The target is a DUF1772-domain-containing protein from Tremellales.

Target sequence: MSLVLSPTTIKVVSFLAPTLSLTTSASILGYTFFISPLIISTTSDSASKGLAQLRPFFEGGKYIFPPSSVICTALWSVLAYSSPLHRTAYSIAAAGAFGILPFTSLYMIPVTNNKLLDLDDAAKRGDVTVDAKKEQVQALMETFGKQNLVRGGMFLVGGLVGLWSLLG

Starting binder: MTKEEAIKLIKKDAENDKEFVKEFKEIVPKKFMPDGKPSPYLTAVFDLILLLIDSEAEKEIEEIKK

The predicted pose of the binder on its target:
């Protein structure tokens, strides 16, 4: 594999790395700011409904956020390798993109996401006690929203650091 | 270097870079997708990268022909 890329490809990478980092981070953060409050409000009326509304975000996100993380990590890493002057900034951007993978797999999933999915599974099996647990469900949803804010924030800050360095 | 030589070099570089991207496009779904297959999102991103490489190469070629 060649370690040297053409000036054309460096230009394309320089455009896409910040664009994908910022659009992906905005998508992650959009859940916390706009979707989470609506789902938590729904859960006040019915925990079963709130859980059912949440599940598509978990199922859809696994096809978008991990591949975006990998692509952005690769794009910023190419820039870091190719630019000694800006290497630190591009490495920070790569770390911000990459970091969501272990943060999600090692922290969010075992601490929060699996509990919400187990509750949705129980509700779908007809377990009527799930609606009696609406405060517990809301607390987990609030925790997920905060964790999601952290992972989207890492991606965003890394992307902004990288973009600012591309402009200088 | 002649205009013809510069154009040939730009085309060769673009094809080499696209081959690198195509290798990555094959690897990423196998490693990072739940079903090992490209999603519409992932397909669109890789196709955009390939398209932009061609577009920039063509712009460079047109600049040389002026």
């Amino acid at each position: 594999m060649s370690l040297v890329l053409s000036p054309t490809t460096i230009k394309v990478v320089s455009f896409l790395a910040p664009t994908l980092s910022l659009t992906t981070s905005a998508s992650i953060l959009g859940y916390t700011f706009f979707i989470s409050p609506l789902i938590i409000s729904t859960t006040s009326d019915s925990a079963s409904k709130g859980l059912a509304q949440l599940r598509p975000f978990f199922e859809g996100g696994k096809y978008i956020f991990p591949p975006s993380s990998v692509i952005c990590t690769a794009l910023w890493s190419v820039l870091a390798y190719s630019s000694p002057l800006h290497r630190t900034a591009y490495s920070i951007a790569a770390a911000g993109a990459f970091g969501i993978l272990p943060f999600t797999s090692l922290y969010m999933i075992p601490v929060t996401n699996n509990k919400l999915l187990d509750l949705d599974d129980a509700a779908k099996r007809g377990d009527v006690t799930v609606d009696a647990k609406k405060e517990q469900v809301q607390a987990l949803m609030e925790t997920f929203g905060k964790q999601n804010l952290v992972r989207g924030g890492m991606f965003l800050v890394g992307g902004l650091v990288g973009l600012w360095s591309l402009l200088g | 270097m002649t205009k013809e030589e510069a154009i040939k070099l730009i085309k060769k570089d673009a094809e080499n870079d696209k081959e690198f991207v195509k290798e990555f496009k094959e690897i990423v779904p196998k490693k990072f997708m739940p079903d090992g297959k490209p999603s519409p999102y992932l397909t669109a991103v890789f196709d955009l990268i390939l398209l932009l490489i061609d577009s920039e190469a063509e712009k460079e070629i047109e600049e040389i022909k002026k």

Every structure and outcome here reflects a computed view of the interface, and none has been measured in the lab.

We begin with I49F, in the binder's second helix, where the isoleucine rests against target L16. The sequence containing it is predicted to bind far more tightly. F49 keeps L16 and also reaches target T9, V12, V13 and L75, while binder F20, I53 and E60 pick up packing on target L3, V12 and T8, respectively. The ring probably fills a largely hydrophobic patch that isoleucine only partly covers. This becomes the parent sequence, the one we build on and compare against.

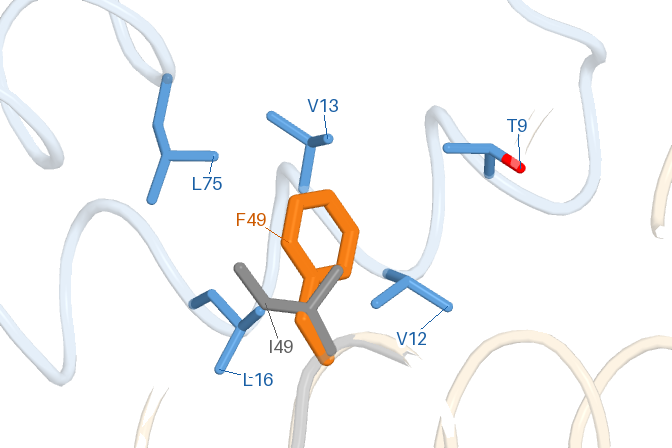
I49F with target T9, V12, V13, L16 and L75, showing the old side chain in gray, the new one in orange and target residues in blue. Here and below, any dashes link polar atoms that lie close in one sampled model; the text follows the consensus of the predictions, so the two can differ.

Y41H and F46Y change two aromatics in the same helix. Y41 lies against target I64 and hydrogen-bonds to S68, and F46 sits on target I71. In our computational screen, the pair weakens binding sharply, and the parent stays. The binder has no reliable placement, so we cannot read new contacts. Both substitutions bring polarity to greasy surfaces, and either could be responsible.

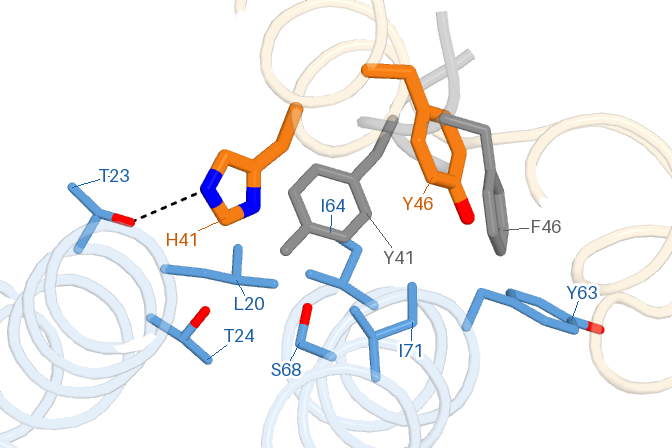
Y41H and F46Y among target residues including Y63, I64, S68 and I71.

The next candidate combines V21I and E56Q. V21, in the first helix, has no lasting contact, while E56, in the second, packs against target T8 and K11 and forms a salt bridge with that lysine. Modeled together, they appear to enhance binding, and both join the parent sequence. I21 grazes target T9, and Q56 gives up the salt bridge but adds target V12 to its packing. A neutral amide may sit more comfortably beside valine, though the gain could come from either substitution.

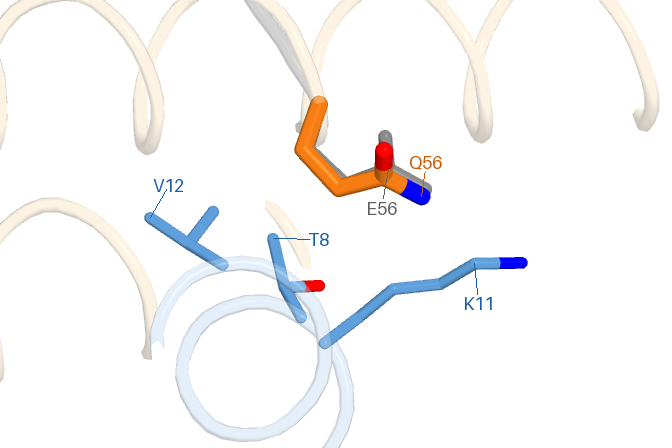
E56Q with target T8, K11 and V12.

D35L alters a residue in the loop between the helices that just brushes target Y63, and I53T a second-helix residue resting on target T9 and V12. This sequence is predicted to bind much more loosely and is set aside. The binder adopts a different pose, with L35 making no consistent contact and T53 only skimming target T88 and I92. A smaller, polar residue at 53 plausibly loosens the grip on V12, but the loop substitution may contribute too.

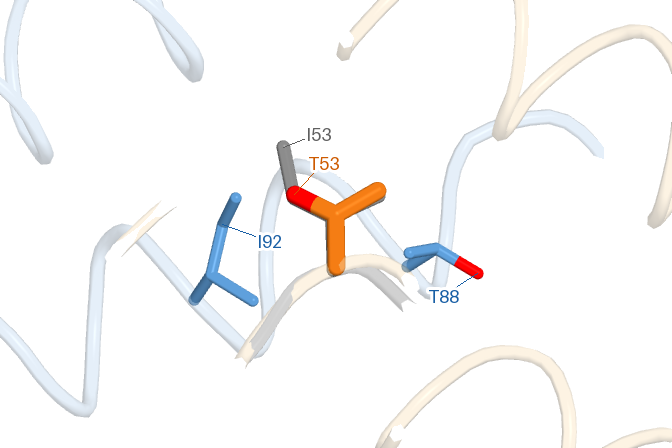
I53T near target T88 and I92, with the old binder superimposed on the new pose.

D17E comes paired with F49V. D17, in the first helix, packs on target L5 and T9 and hydrogen-bonds to T9 and to S6, including its backbone; F49 covers the patch around target V12 and L16. The screen predicts a large drop in binding, so we keep the parent. No convincing pose emerges. Valine presumably leaves much of the ring's space empty, and glutamate's extra carbon may add a penalty of its own.

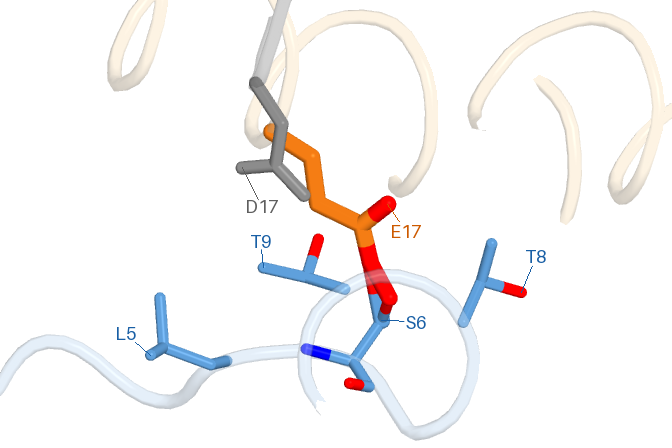
D17E with target L5, S6, T8 and T9.

With D35V and E60W, we change the loop aspartate at the edge of target Y63 and a second-helix glutamate that packs on and hydrogen-bonds to target T8. The modeled pair appears to impair binding severely and is dropped. The binder's position becomes uncertain. Tryptophan cannot accept a hydrogen bond as a carboxylate does, which could matter, although a branched side chain might also disturb the loop.

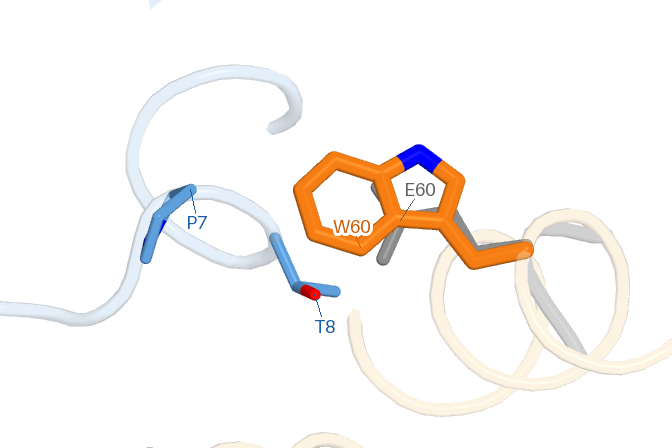
E60W beside target P7 and T8, with the variant superimposed on the earlier design's pose.

Y41W replaces the tyrosine that contacts target I64 and S68, and A57P a second-helix alanine that lightly touches target T8. The sequence containing both is expected to bind far more loosely, leaving the parent in place. It has no dependable pose. Proline inside a helix removes a backbone hydrogen bond and tends to cause a kink, so we cannot tell whether tryptophan alone would fit.

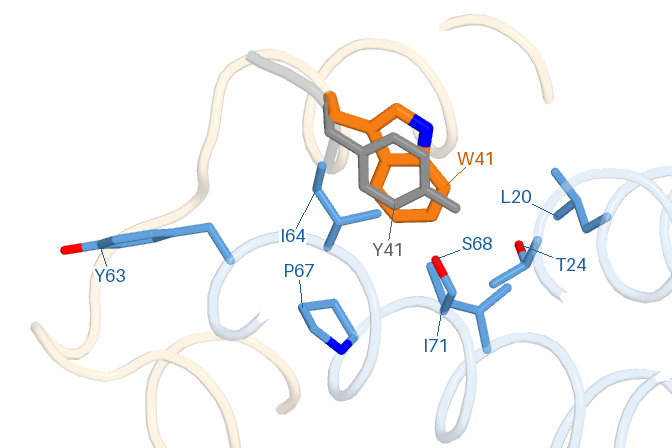
Y41W among target residues including Y63, I64, P67 and S68.

L51F is a single substitution at a second-helix position with no persistent target contact. In the screen, predicted binding is essentially unchanged, and we keep leucine. The phenylalanine finds no regular partner either, and extra hydrophobic bulk presumably offers little where it cannot reach the target.

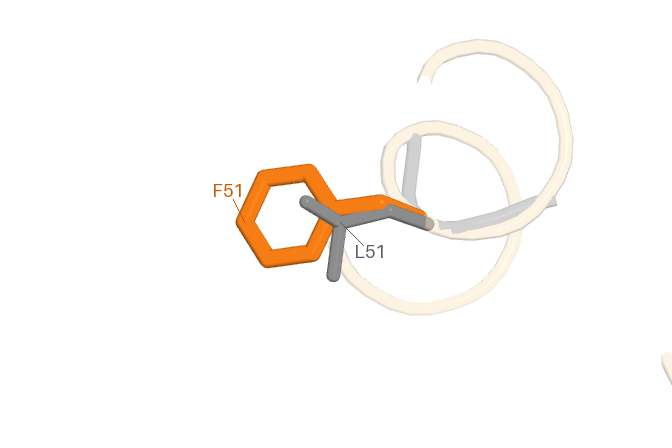
L51F, with no target residue close enough to be drawn.

A57T enlarges the alanine at the fringe of target T8. As modeled, it appears to leave binding about the same, and it is not adopted. T57 touches T8 just as lightly, and binder I53 loses its packing on target T9. This peripheral position seems to tolerate a small polar group without profiting from it.

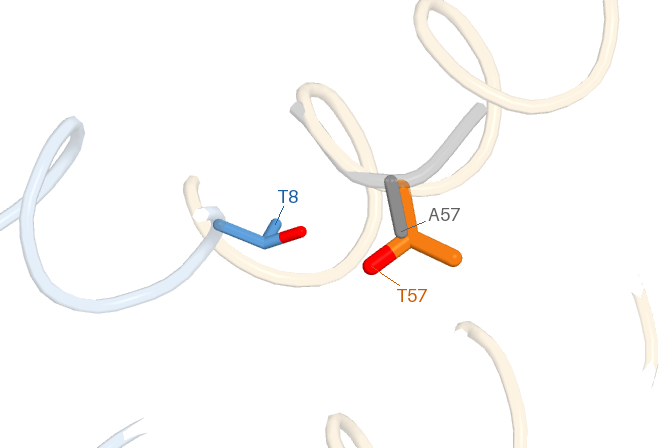
A57T beside target T8.

F49A removes the ring that spans target T9, V12, V13, L16 and L75. This sequence is predicted to bind more loosely, so phenylalanine stays. A49 makes only glancing contact with V12 and L16. Binder L48, I53 and Q56 gain contacts with target L16, T8 and K11, respectively, but binder D13 comes off target S6, and D17 loses its hydrogen bonds to target T9 and the S6 backbone. The ring thus seems both to bury hydrophobic surface and to help position the first helix.

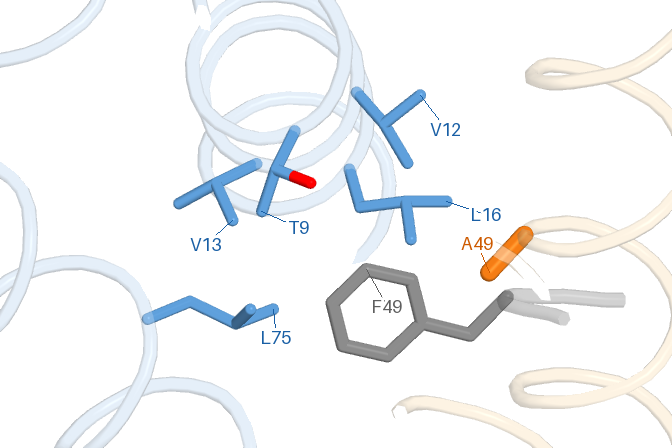
F49A with target T9, V12, V13, L16 and L75.

Next come P34Y, at the loop proline lying against target K62 and Y63, and E60Q, at the glutamate bonded to target T8. The screen predicts greatly weakened binding, and neither is kept. The complex cannot be placed with confidence. Glutamine can still hydrogen-bond, so losing the proline's restraint on the loop is an attractive explanation, but the lost charge may matter as well.

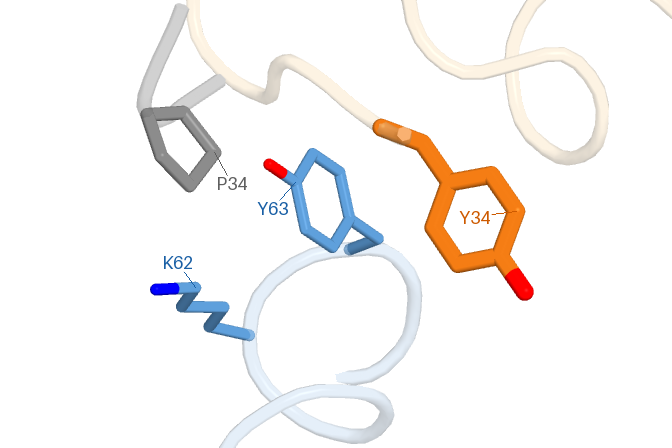
P34Y beside target K62 and Y63, with the variant superimposed on the earlier design's pose.

D13L and D17E replace two first-helix aspartates, D13 resting on target S6 and D17 hydrogen-bonding to S6 and T9. In the model they appear to impair binding heavily, and the parent stands. There is no trustworthy pose to inspect. These residues meet a polar spot where the target's N-terminal loop enters a helix, and short carboxylates may suit it better than a leucine and a longer acid.

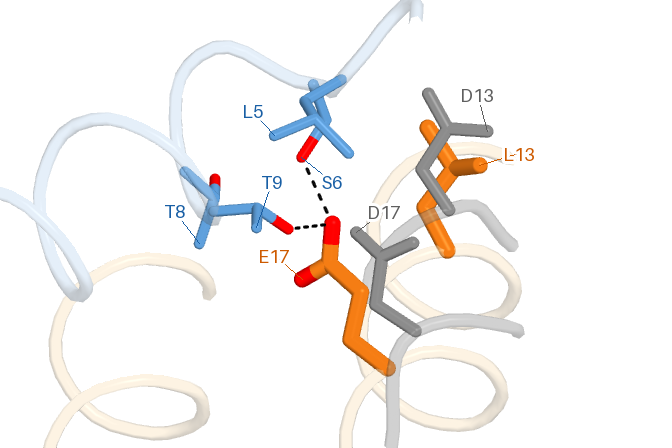
D17E and D13L with target L5, S6, T8 and T9.

L9K and P29A both lie in the binder's first helix, and neither original residue holds a contact with the target. The sequence containing them is predicted to bind more tightly and becomes the parent. K9 and A29 make no steady contacts either. Elsewhere, binder F24 gains target I71 and A74, and V28 gains target P67, while binder Y41, V45 and F49 lose packing on target S68, I71 and T9, respectively. The effect looks indirect: alanine may regularize the helix, or lysine may suit its surface, and we cannot separate the two.

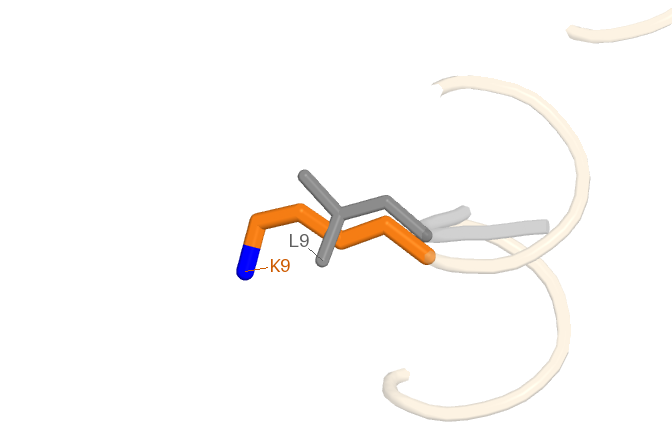
L9K, with no target residue near enough to be shown.

F32K puts a charge at the end of the first helix, where phenylalanine leans on target V70. Our screen predicts a large loss of binding, so F32 is retained. K32 makes no stable contact, and binder F24 and V28 lose their hold on target I71, A74 and P67, although binder Y41 and F49 regain target S68 and T9. The ring probably pins this part of the helix to a nonpolar surface that offers lysine little.

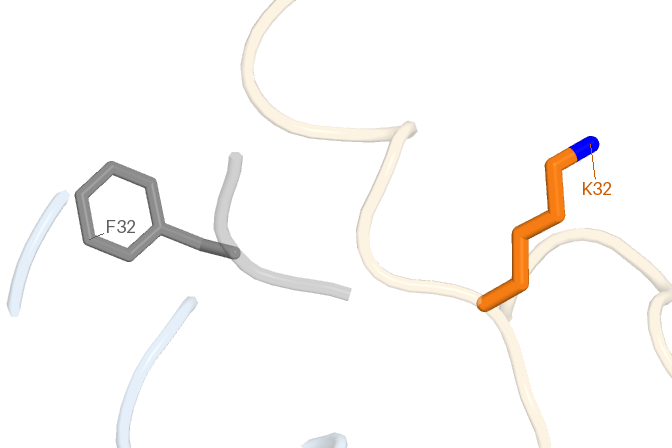
F32K, with the old binder superimposed on the new pose and no target residue within drawing range.

D17K and F32A alter both the aspartate bonded to target S6 and T9 and the ring on target V70. Modeled as a pair, they appear to damage binding badly, and we discard them. The binder finds no well-defined position. Lysine cannot accept the aspartate's hydrogen bonds and alanine has little reach, so the first helix may lose its hold in two places.

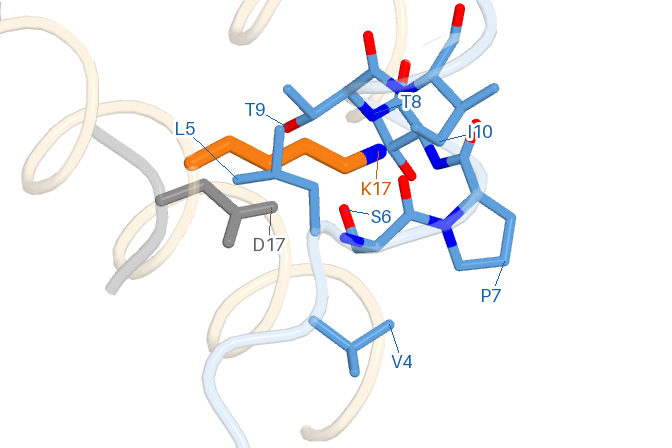
D17K among target residues including L5, S6, T8 and T9, with the variant superimposed on the earlier design's pose.

D17E and F32Y are more conservative substitutions at the same sites, facing target S6 and T9 and target V70. This sequence is predicted to bind far more loosely and is not carried forward. Yet E17 keeps the hydrogen bonds, and Y32 still lies on V70. Position 17 loses its packing on target L5 and T9, binder D13 and Q56 slip off target S6 and V12, and binder L48 gains target L16. Binder K59 also approaches the like-charged target K11. A longer acid may preserve the bonds at the cost of a snug fit, though the tyrosine could share the blame.

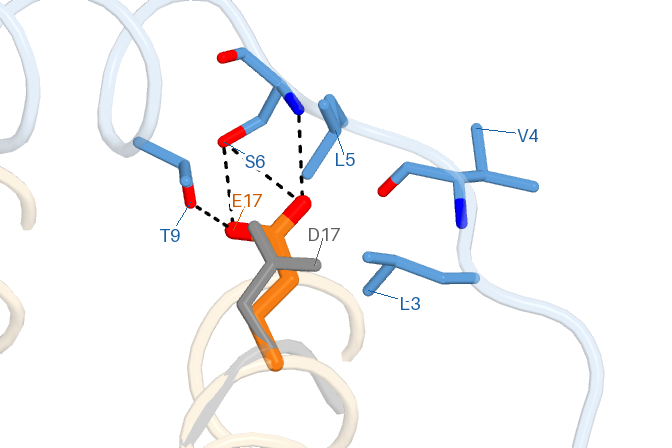
D17E with target L3, V4, L5, S6 and T9.

P34V changes the proline on target K62 and Y63, and Y41M the tyrosine that touches target I64 and hydrogen-bonds to S68. The screen predicts weaker binding, and the parent is kept. V34 retains only Y63, while M41 packs on target I64, P67 and S68 without the hydrogen bond. Binder F32 gains target P66 and P67, and L42 gains P67, but binder F24, V28 and M33 lose target I71, P67 and Y63, respectively. The rearranged packing seems not to make up for the missing hydroxyl, the freer loop, or both.

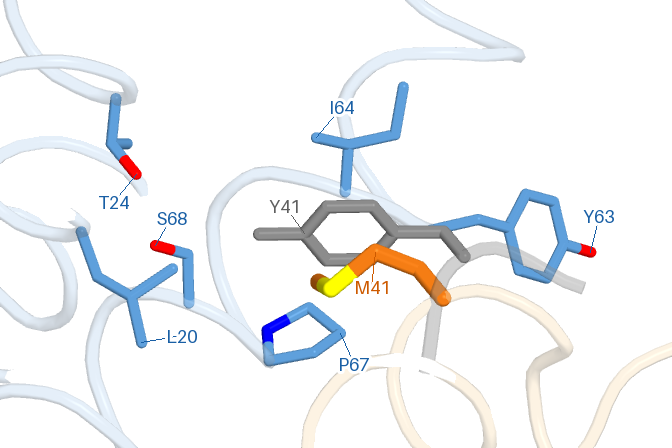
Y41M among target residues including Y63, I64, P67 and S68.

L48M and L52I sit a turn apart in the second helix, where L48 skims target L16 and L52 packs on target V12 and F15. In the model they appear to impair binding greatly, and both leucines stay. No credible pose remains to explain so large an effect. Isoleucine branches closer to the backbone and may fit poorly against V12 and F15, but the methionine is not cleared.

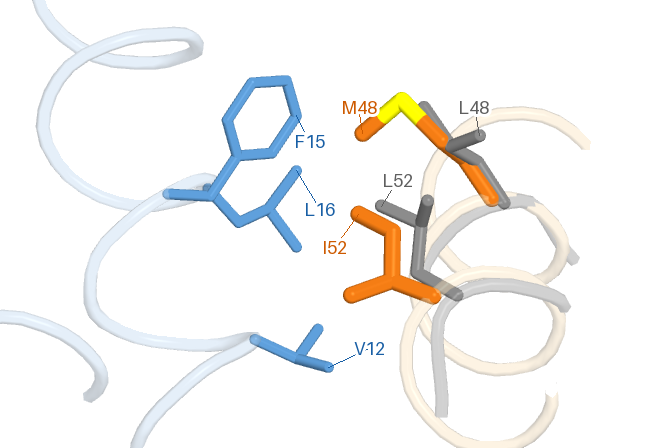
L52I and L48M with target V12, F15 and L16, with the variant superimposed on the earlier design's pose.

The best design overall carries L9K, V21I, P29A, I49F and E56Q. It has a confidently modeled interface and is predicted to bind far better than the starting binder.

Final binder: MTKEEAIKKIKKDAENDKEFIKEFKEIVAKKFMPDGKPSPYLTAVFDLFLLLIDSQAEKEIEEIKK

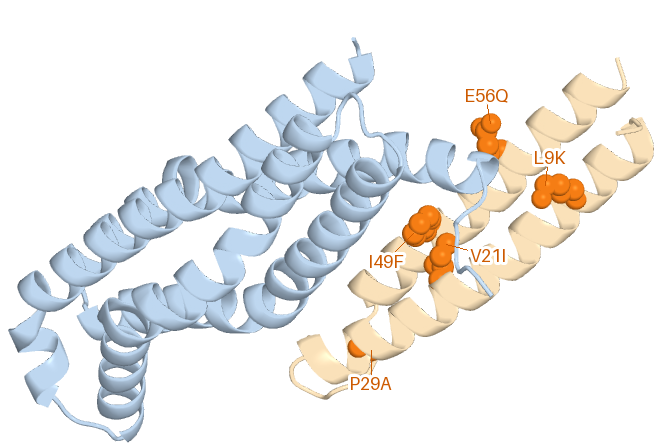
The whole final complex, with the target in pale blue, the binder in pale orange and side chains that differ from the start as orange spheres.

The predictions favor a binder that covers two hydrophobic regions of this target. One, around target V12, V13, F15, L16 and L75, wants a large ring at binder position 49, supported by L52 and I53. The other, around target P67, V70, I71 and A74, is covered by binder F24, V28, F32 and F46. The evidence is clearest for the phenylalanines at 49 and 32, each changed on its own.

Around these, the favored design keeps aspartates at 13 and 17 by target S6 and T9, tyrosine at 41 for target S68, glutamate at 60 for target T8, and proline at 34 against target K62 and Y63. Those preferences come from paired substitutions and are less certain. Glutamine serves at 56, so the salt bridge to target K11 appears dispensable.

The predictions argue against shrinking residue 49 or putting lysine at 32 and, more tentatively, against lengthening D17, making 53 polar or placing proline in the second helix. Added bulk at 51 or 57 brings no predicted benefit, whereas the paired changes at 9 and 29 suggest that residues outside the interface can improve how the binder sits.